# Editing a minibinder against a halobacterial DUF7344 protein

The target is a DUF7344 domain-containing protein from Halobacteria.

Target sequence: MPEFDREFHTDEWSQTIVDYLADADNGTASLDDLVEHIIEQETHAVAPDREAVSYEVVHVCLPTLAENGVVEFNELTETIEYRTPSAR

Starting binder: SLLDFSDMSEAEARELGREFGVDPEIFLRIVRLRPRRSPAAVYRRFGVTQEERKGIARAHYEYEKRRAQ

In silico complex, binder last:
């Protein structure tokens, strides 16, 4: 039971974030929008606490995506931008 | 608010770090730097592992839960 909320969620949520941003207007979404979308996509028997999801997104998912050059997170505005590779 | 970690004492930070599997000294540094630096920059600088980042998320959640008392 405890394992439902640890490993599976982080990788899945990161992919959900990328998919959401790819469809978002200007590749931009608020933190609240991302968390809502993750919860909507959740299929586990026990729904995750919204605050717990938010902290995992902020501390794990977004920093990892930002390190890989996939997103940029503005903490002051709580907005996330999808970073597209430079066109040539 | 951006992060209410700033009210956390040194002892509390070390305790939460130990409780949630984060090096206590690294967690304390993270708490003190976080208001000025983005999480990605801080975690990269200190080599914070994915498992430790999960621990930080849980520590933040627990800290905020305690403050809501």

Nothing here is measured in an assay; every structure and every effect on binding is a model's prediction.

## Candidate 1: R53K

Put simply, R53K is predicted to make the binder stick far less tightly. In binder helix 4, R53 rests against target V60 and forms a salt bridge with target E67. Lysine keeps both contacts and adds a hydrogen bond to target T64, while new polar contacts appear elsewhere. These contacts do not explain the loss. The starting binder remains the working design.

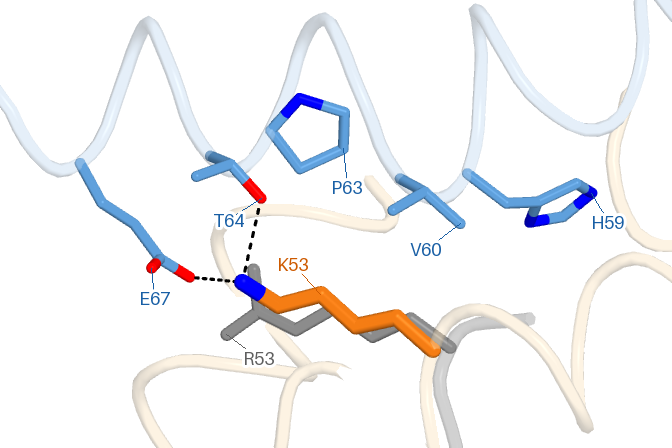
R53K beside target V60, T64 and E67, with the old side chain gray, the new one orange and target residues blue. Dashes in these pictures mark polar contacts in a single prediction; the text counts only contacts that most of the models share.

## Candidate 2: Y61I

Y61I, when placed in the working design, shifts predicted binding sharply for the worse. Y61, in binder helix 4, hydrogen-bonds to target D49 and lies against D49, E51, A52 and Y55. Isoleucine lacks both ring and hydroxyl, but the variant cannot be placed reliably on the target, so the cause is uncertain. The edit is dropped.

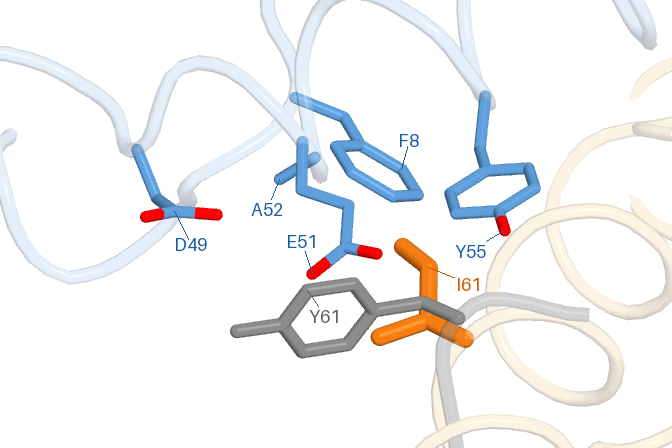
Y61I with target D49, E51, A52 and Y55.

## Candidate 3: K54S

On this prediction, K54S would make binding much weaker. K54, also in binder helix 4, touches target V60; the serine variant has no dependable bound structure. Serine is a poorer helix former and removes a positive charge facing an acidic target, either of which might matter. K54 stays.

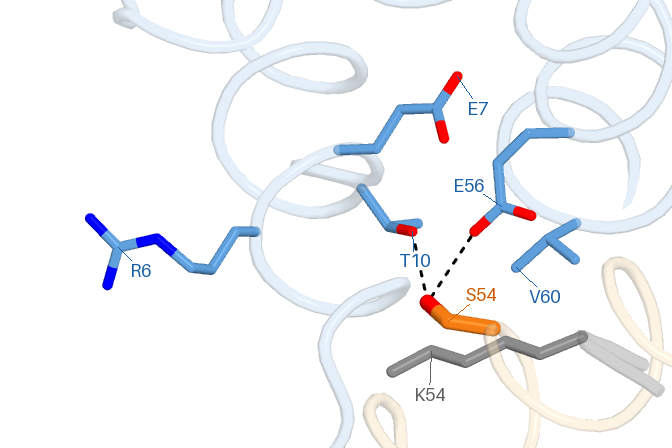
K54S with target E7, T10, E56 and V60.

## Candidate 4: Y61M

The model says Y61M leaves the interface about as strong as before. Methionine gives up the contacts with target D49 but still covers E51, A52 and Y55. Elsewhere, binder L2 gains target Y55 and binder L3 gains target V58 and F73, while binder K54 leaves target V60. The gains may offset the losses, and the working design is unchanged.

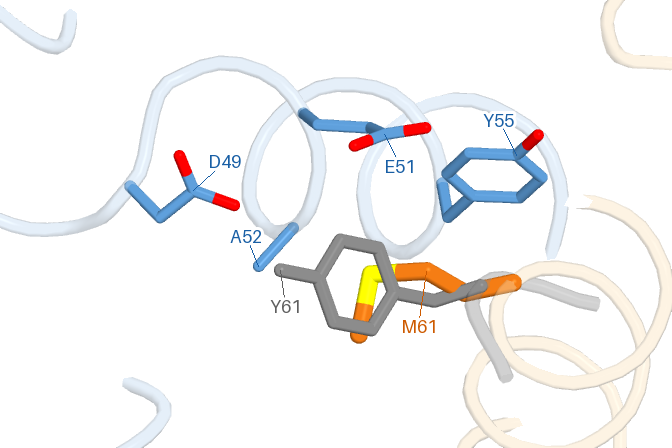
Y61M with target D49, E51, A52 and Y55.

## Candidate 5: A57T

With A57T, the binder is expected to bind far less tightly. A57, in binder helix 4, sets its methyl group against target Y55 and H59. No trustworthy pose emerges for threonine, whose larger, branched side chain may suit neither that space nor the helix. Alanine is retained.

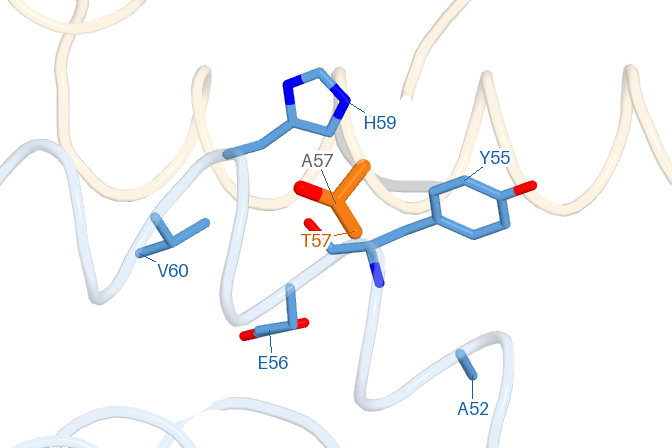
A57T laid onto the earlier design's pose, with target Y55, E56, H59 and V60.

## Candidate 6: P39F

The P39F variant's predicted affinity rises above that of the working design. In binder helix 3, P39 touches target E75. Phenylalanine instead reaches target V58 and H59, and its backbone hydrogen-bonds to E75. Unlike proline, it offers a broad hydrophobic ring and a backbone NH, both plausible sources of the gain.

Binder L2 also picks up target S54 and Y55, and binder L3 picks up V58. Packing is lost between binder K54 and target V60, and between binder Y61 and target D49. P39F joins the working design.

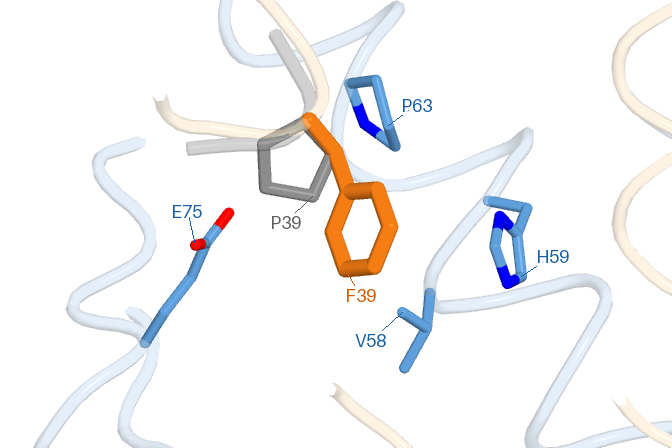
P39F with target V58, H59, P63 and E75.

## Candidate 7: L3F

In short, L3F loosens the binder's predicted grip. L3, in the binder's N-terminal loop, nestles against target V58, F73, E75 and E78. Phenylalanine meets the same residues, while binder I56 loses contact with target H59. The rigid ring finds no new partner and may fit less comfortably, so leucine stays.

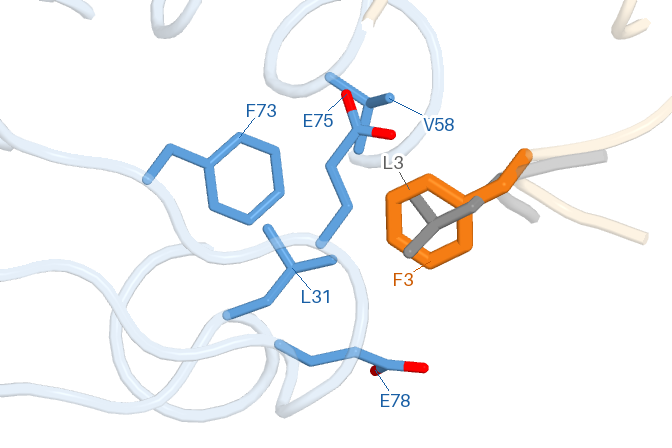
L3F with target V58, F73, E75 and E78.

## Candidate 8: A57V

Placed in the working design, A57V causes a large unfavorable shift in computed binding. Valine keeps alanine's contacts with target Y55 and H59 and adds target F8, which binder K54 now touches too. However, binder L3 loses target E78, and binder I56 loses target H59. As with threonine, extra bulk may disturb how the helix seats. The edit is discarded.

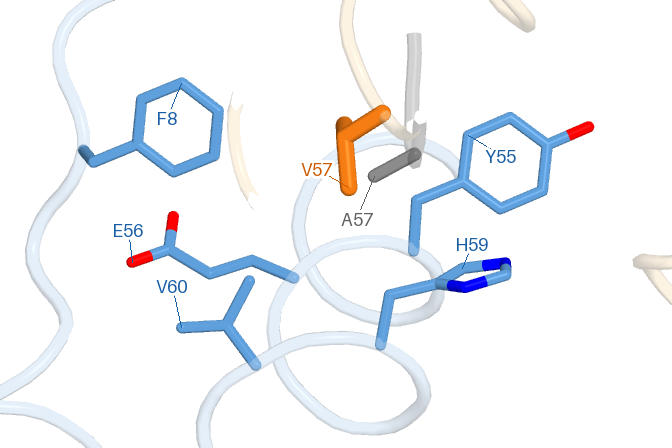
A57V with target F8, Y55 and H59.

## Candidate 9: R53Y

According to the prediction, R53Y would weaken binding greatly. Binder R53 pairs with target E67, a salt bridge that neutral tyrosine cannot form. The variant's placement is too uncertain to read new contacts. Since lysine also fares badly, arginine's reach or hydrogen-bonding geometry may matter beyond its charge. R53 is kept.

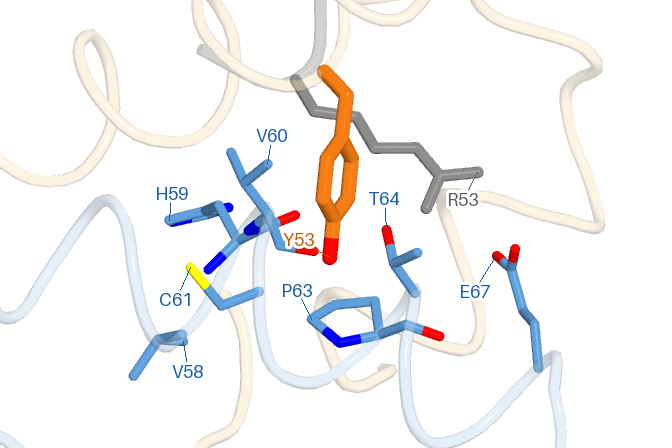
R53Y laid onto the earlier design's pose, with target V60, T64 and E67.

## Candidate 10: Y43M

The model says Y43M severely weakens the interface. Y43, in binder helix 3, hydrogen-bonds to target H59 and leans on H59 and P63. The methionine variant yields no reliable complex. Its flexible side chain supplies neither a flat ring nor a hydroxyl, which may account for the drop. Tyrosine remains.

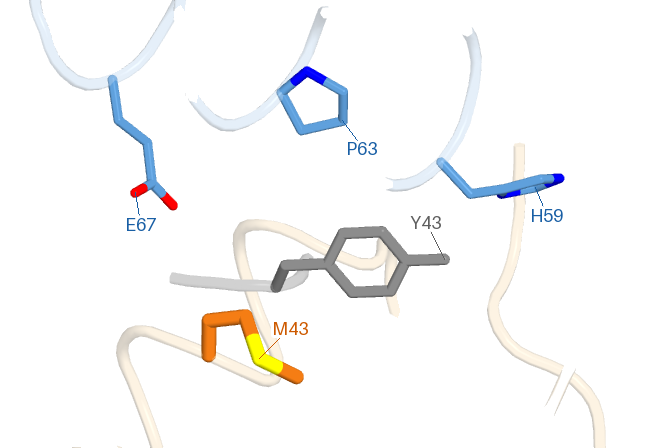
Y43M with target H59, P63 and E67.

## Candidate 11: S1Y

With S1Y, binding is expected to be much looser. S1, at the tip of the binder's N-terminal loop, has no lasting contact with the target. Tyrosine lies across target L31, E51, S54, Y55 and V58, with a hydrogen bond to E51 and a backbone hydrogen bond to H59. Further contacts appear elsewhere, but binder L2 loses target S54, Y55 and V58. Tyrosine seems to displace a leucine better suited to that patch, so the edit is dropped.

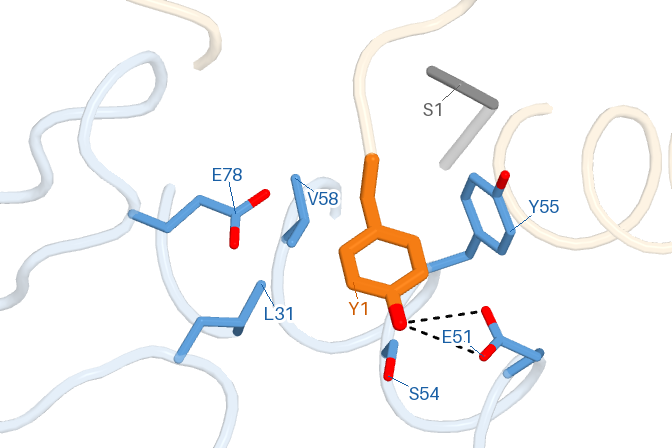
S1Y with the old binder laid onto the new pose, showing target L31, E51, S54, Y55 and V58.

## Candidate 12: Q50R

The Q50R variant's modelled affinity probably stays level with that of the working design. In binder helix 4, glutamine's hydrogen bond to target T64 gives way to arginine's salt bridge with target D11. One polar contact apparently replaces another of similar worth. Q50 stays.

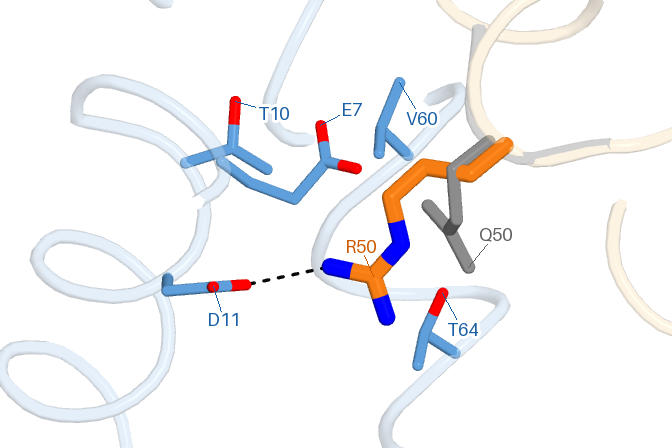
Q50R with target D11, V60 and T64.

## Candidate 13: A57L

Put simply, A57L leaves the binder with a far weaker predicted hold. Binder A57 fits against target Y55 and H59, whereas the leucine variant finds no convincing position. Leucine forms helices readily, so size looks a likelier common problem here than helix preference. The edit is not kept.

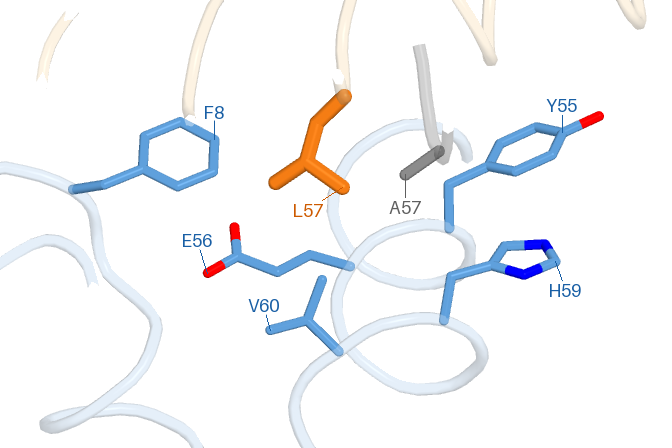
A57L with target F8, Y55, H59 and V60.

## Candidate 14: A57F

A57F, introduced into the working design, moves predicted binding steeply downward. It puts an aromatic ring where the binder's methyl group meets target Y55 and H59. The new contacts cannot be assigned with confidence, but the result again suggests crowding. A57 remains.

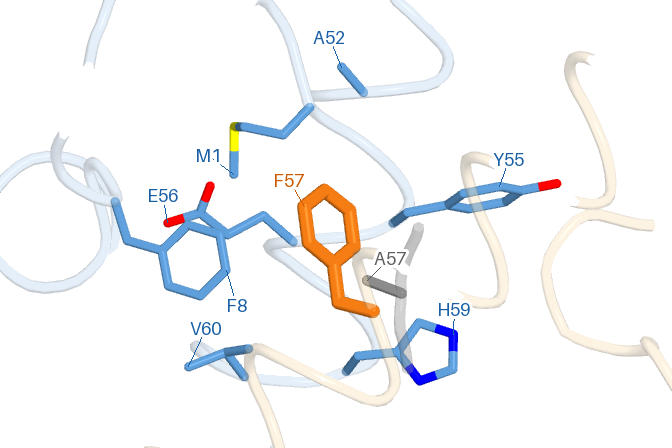
A57F with target F8, Y55, E56 and H59.

## Candidate 15: F39V

On this prediction, F39V would make binding weaker. Valine preserves the backbone hydrogen bond to target E75 but touches target P63 and E75 instead of V58 and H59. Binder L3 and H60 also lose packing against target E78 and H59, respectively, although binder Y61 regains it with target D49. The backbone bond alone thus seems insufficient to match phenylalanine, which stays.

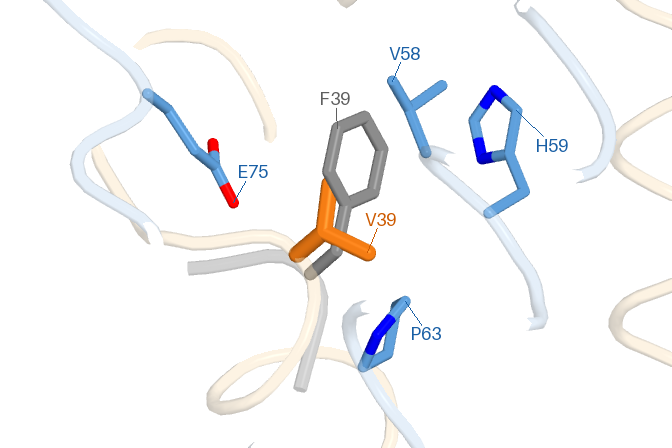
F39V with target V58, H59, P63 and E75.

## Candidate 16: Y61I

The model says Y61I now strengthens the interface. Binder Y61 hydrogen-bonds to target D49 and touches E51 and Y55; isoleucine keeps only Y55, and binder I56 loses target H59. These contacts do not explain the improvement.

The same edit fares very poorly in candidate 2, and the only sequence difference is P39F. Perhaps the anchoring that comes with F39 lets the binder dispense with tyrosine's longer reach. Y61I is carried forward.

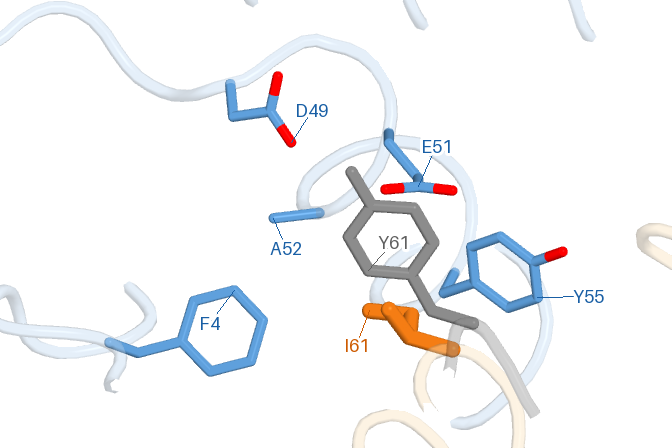
Y61I with target F4, D49, E51, A52 and Y55.

## What the target wants from a binder

The best design is P39F+Y61I, predicted to bind far better than the starting binder and with a confidently modelled interface.

Final binder: SLLDFSDMSEAEARELGREFGVDPEIFLRIVRLRPRRSFAAVYRRFGVTQEERKGIARAHIEYEKRRAQ

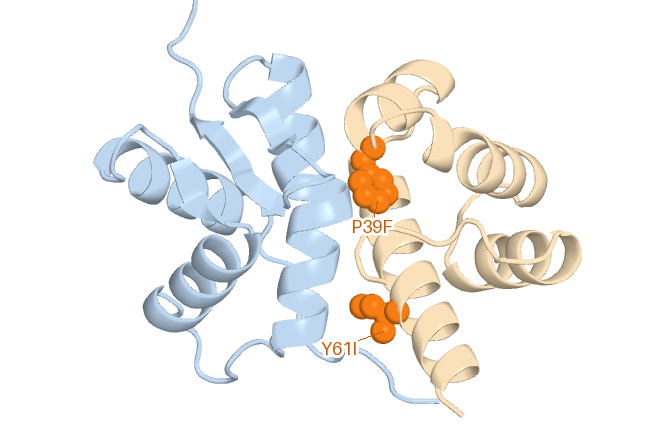
The final complex, with the target pale blue, the binder pale orange and the P39F+Y61I side chains as orange spheres.

The predictions favor a binder that closely covers target Y55, V58, H59 and P63. On the binder, that means phenylalanine at 39 to reach V58 and H59, and the hydrogen-bonding rings of Y43 and H60 around target H59. Binder L2 and L3 extend the hydrophobic cover, while binder R53 and R34 form salt bridges with target E67 and E75. The roles of binder L2, R34 and H60 rest on modelled contacts alone.

Binder position 57 favors alanine over every larger residue tried, and position 50 accepts either glutamine or arginine. Isoleucine is favored at 61, but only alongside F39, so an edit can be worth revisiting once the design changes.

The predictions argue against replacing binder Y43, R53 or K54 with the residues tried, shrinking F39, or adding aromatic bulk at positions 1 and 3. They favor a close fit over simply adding contacts.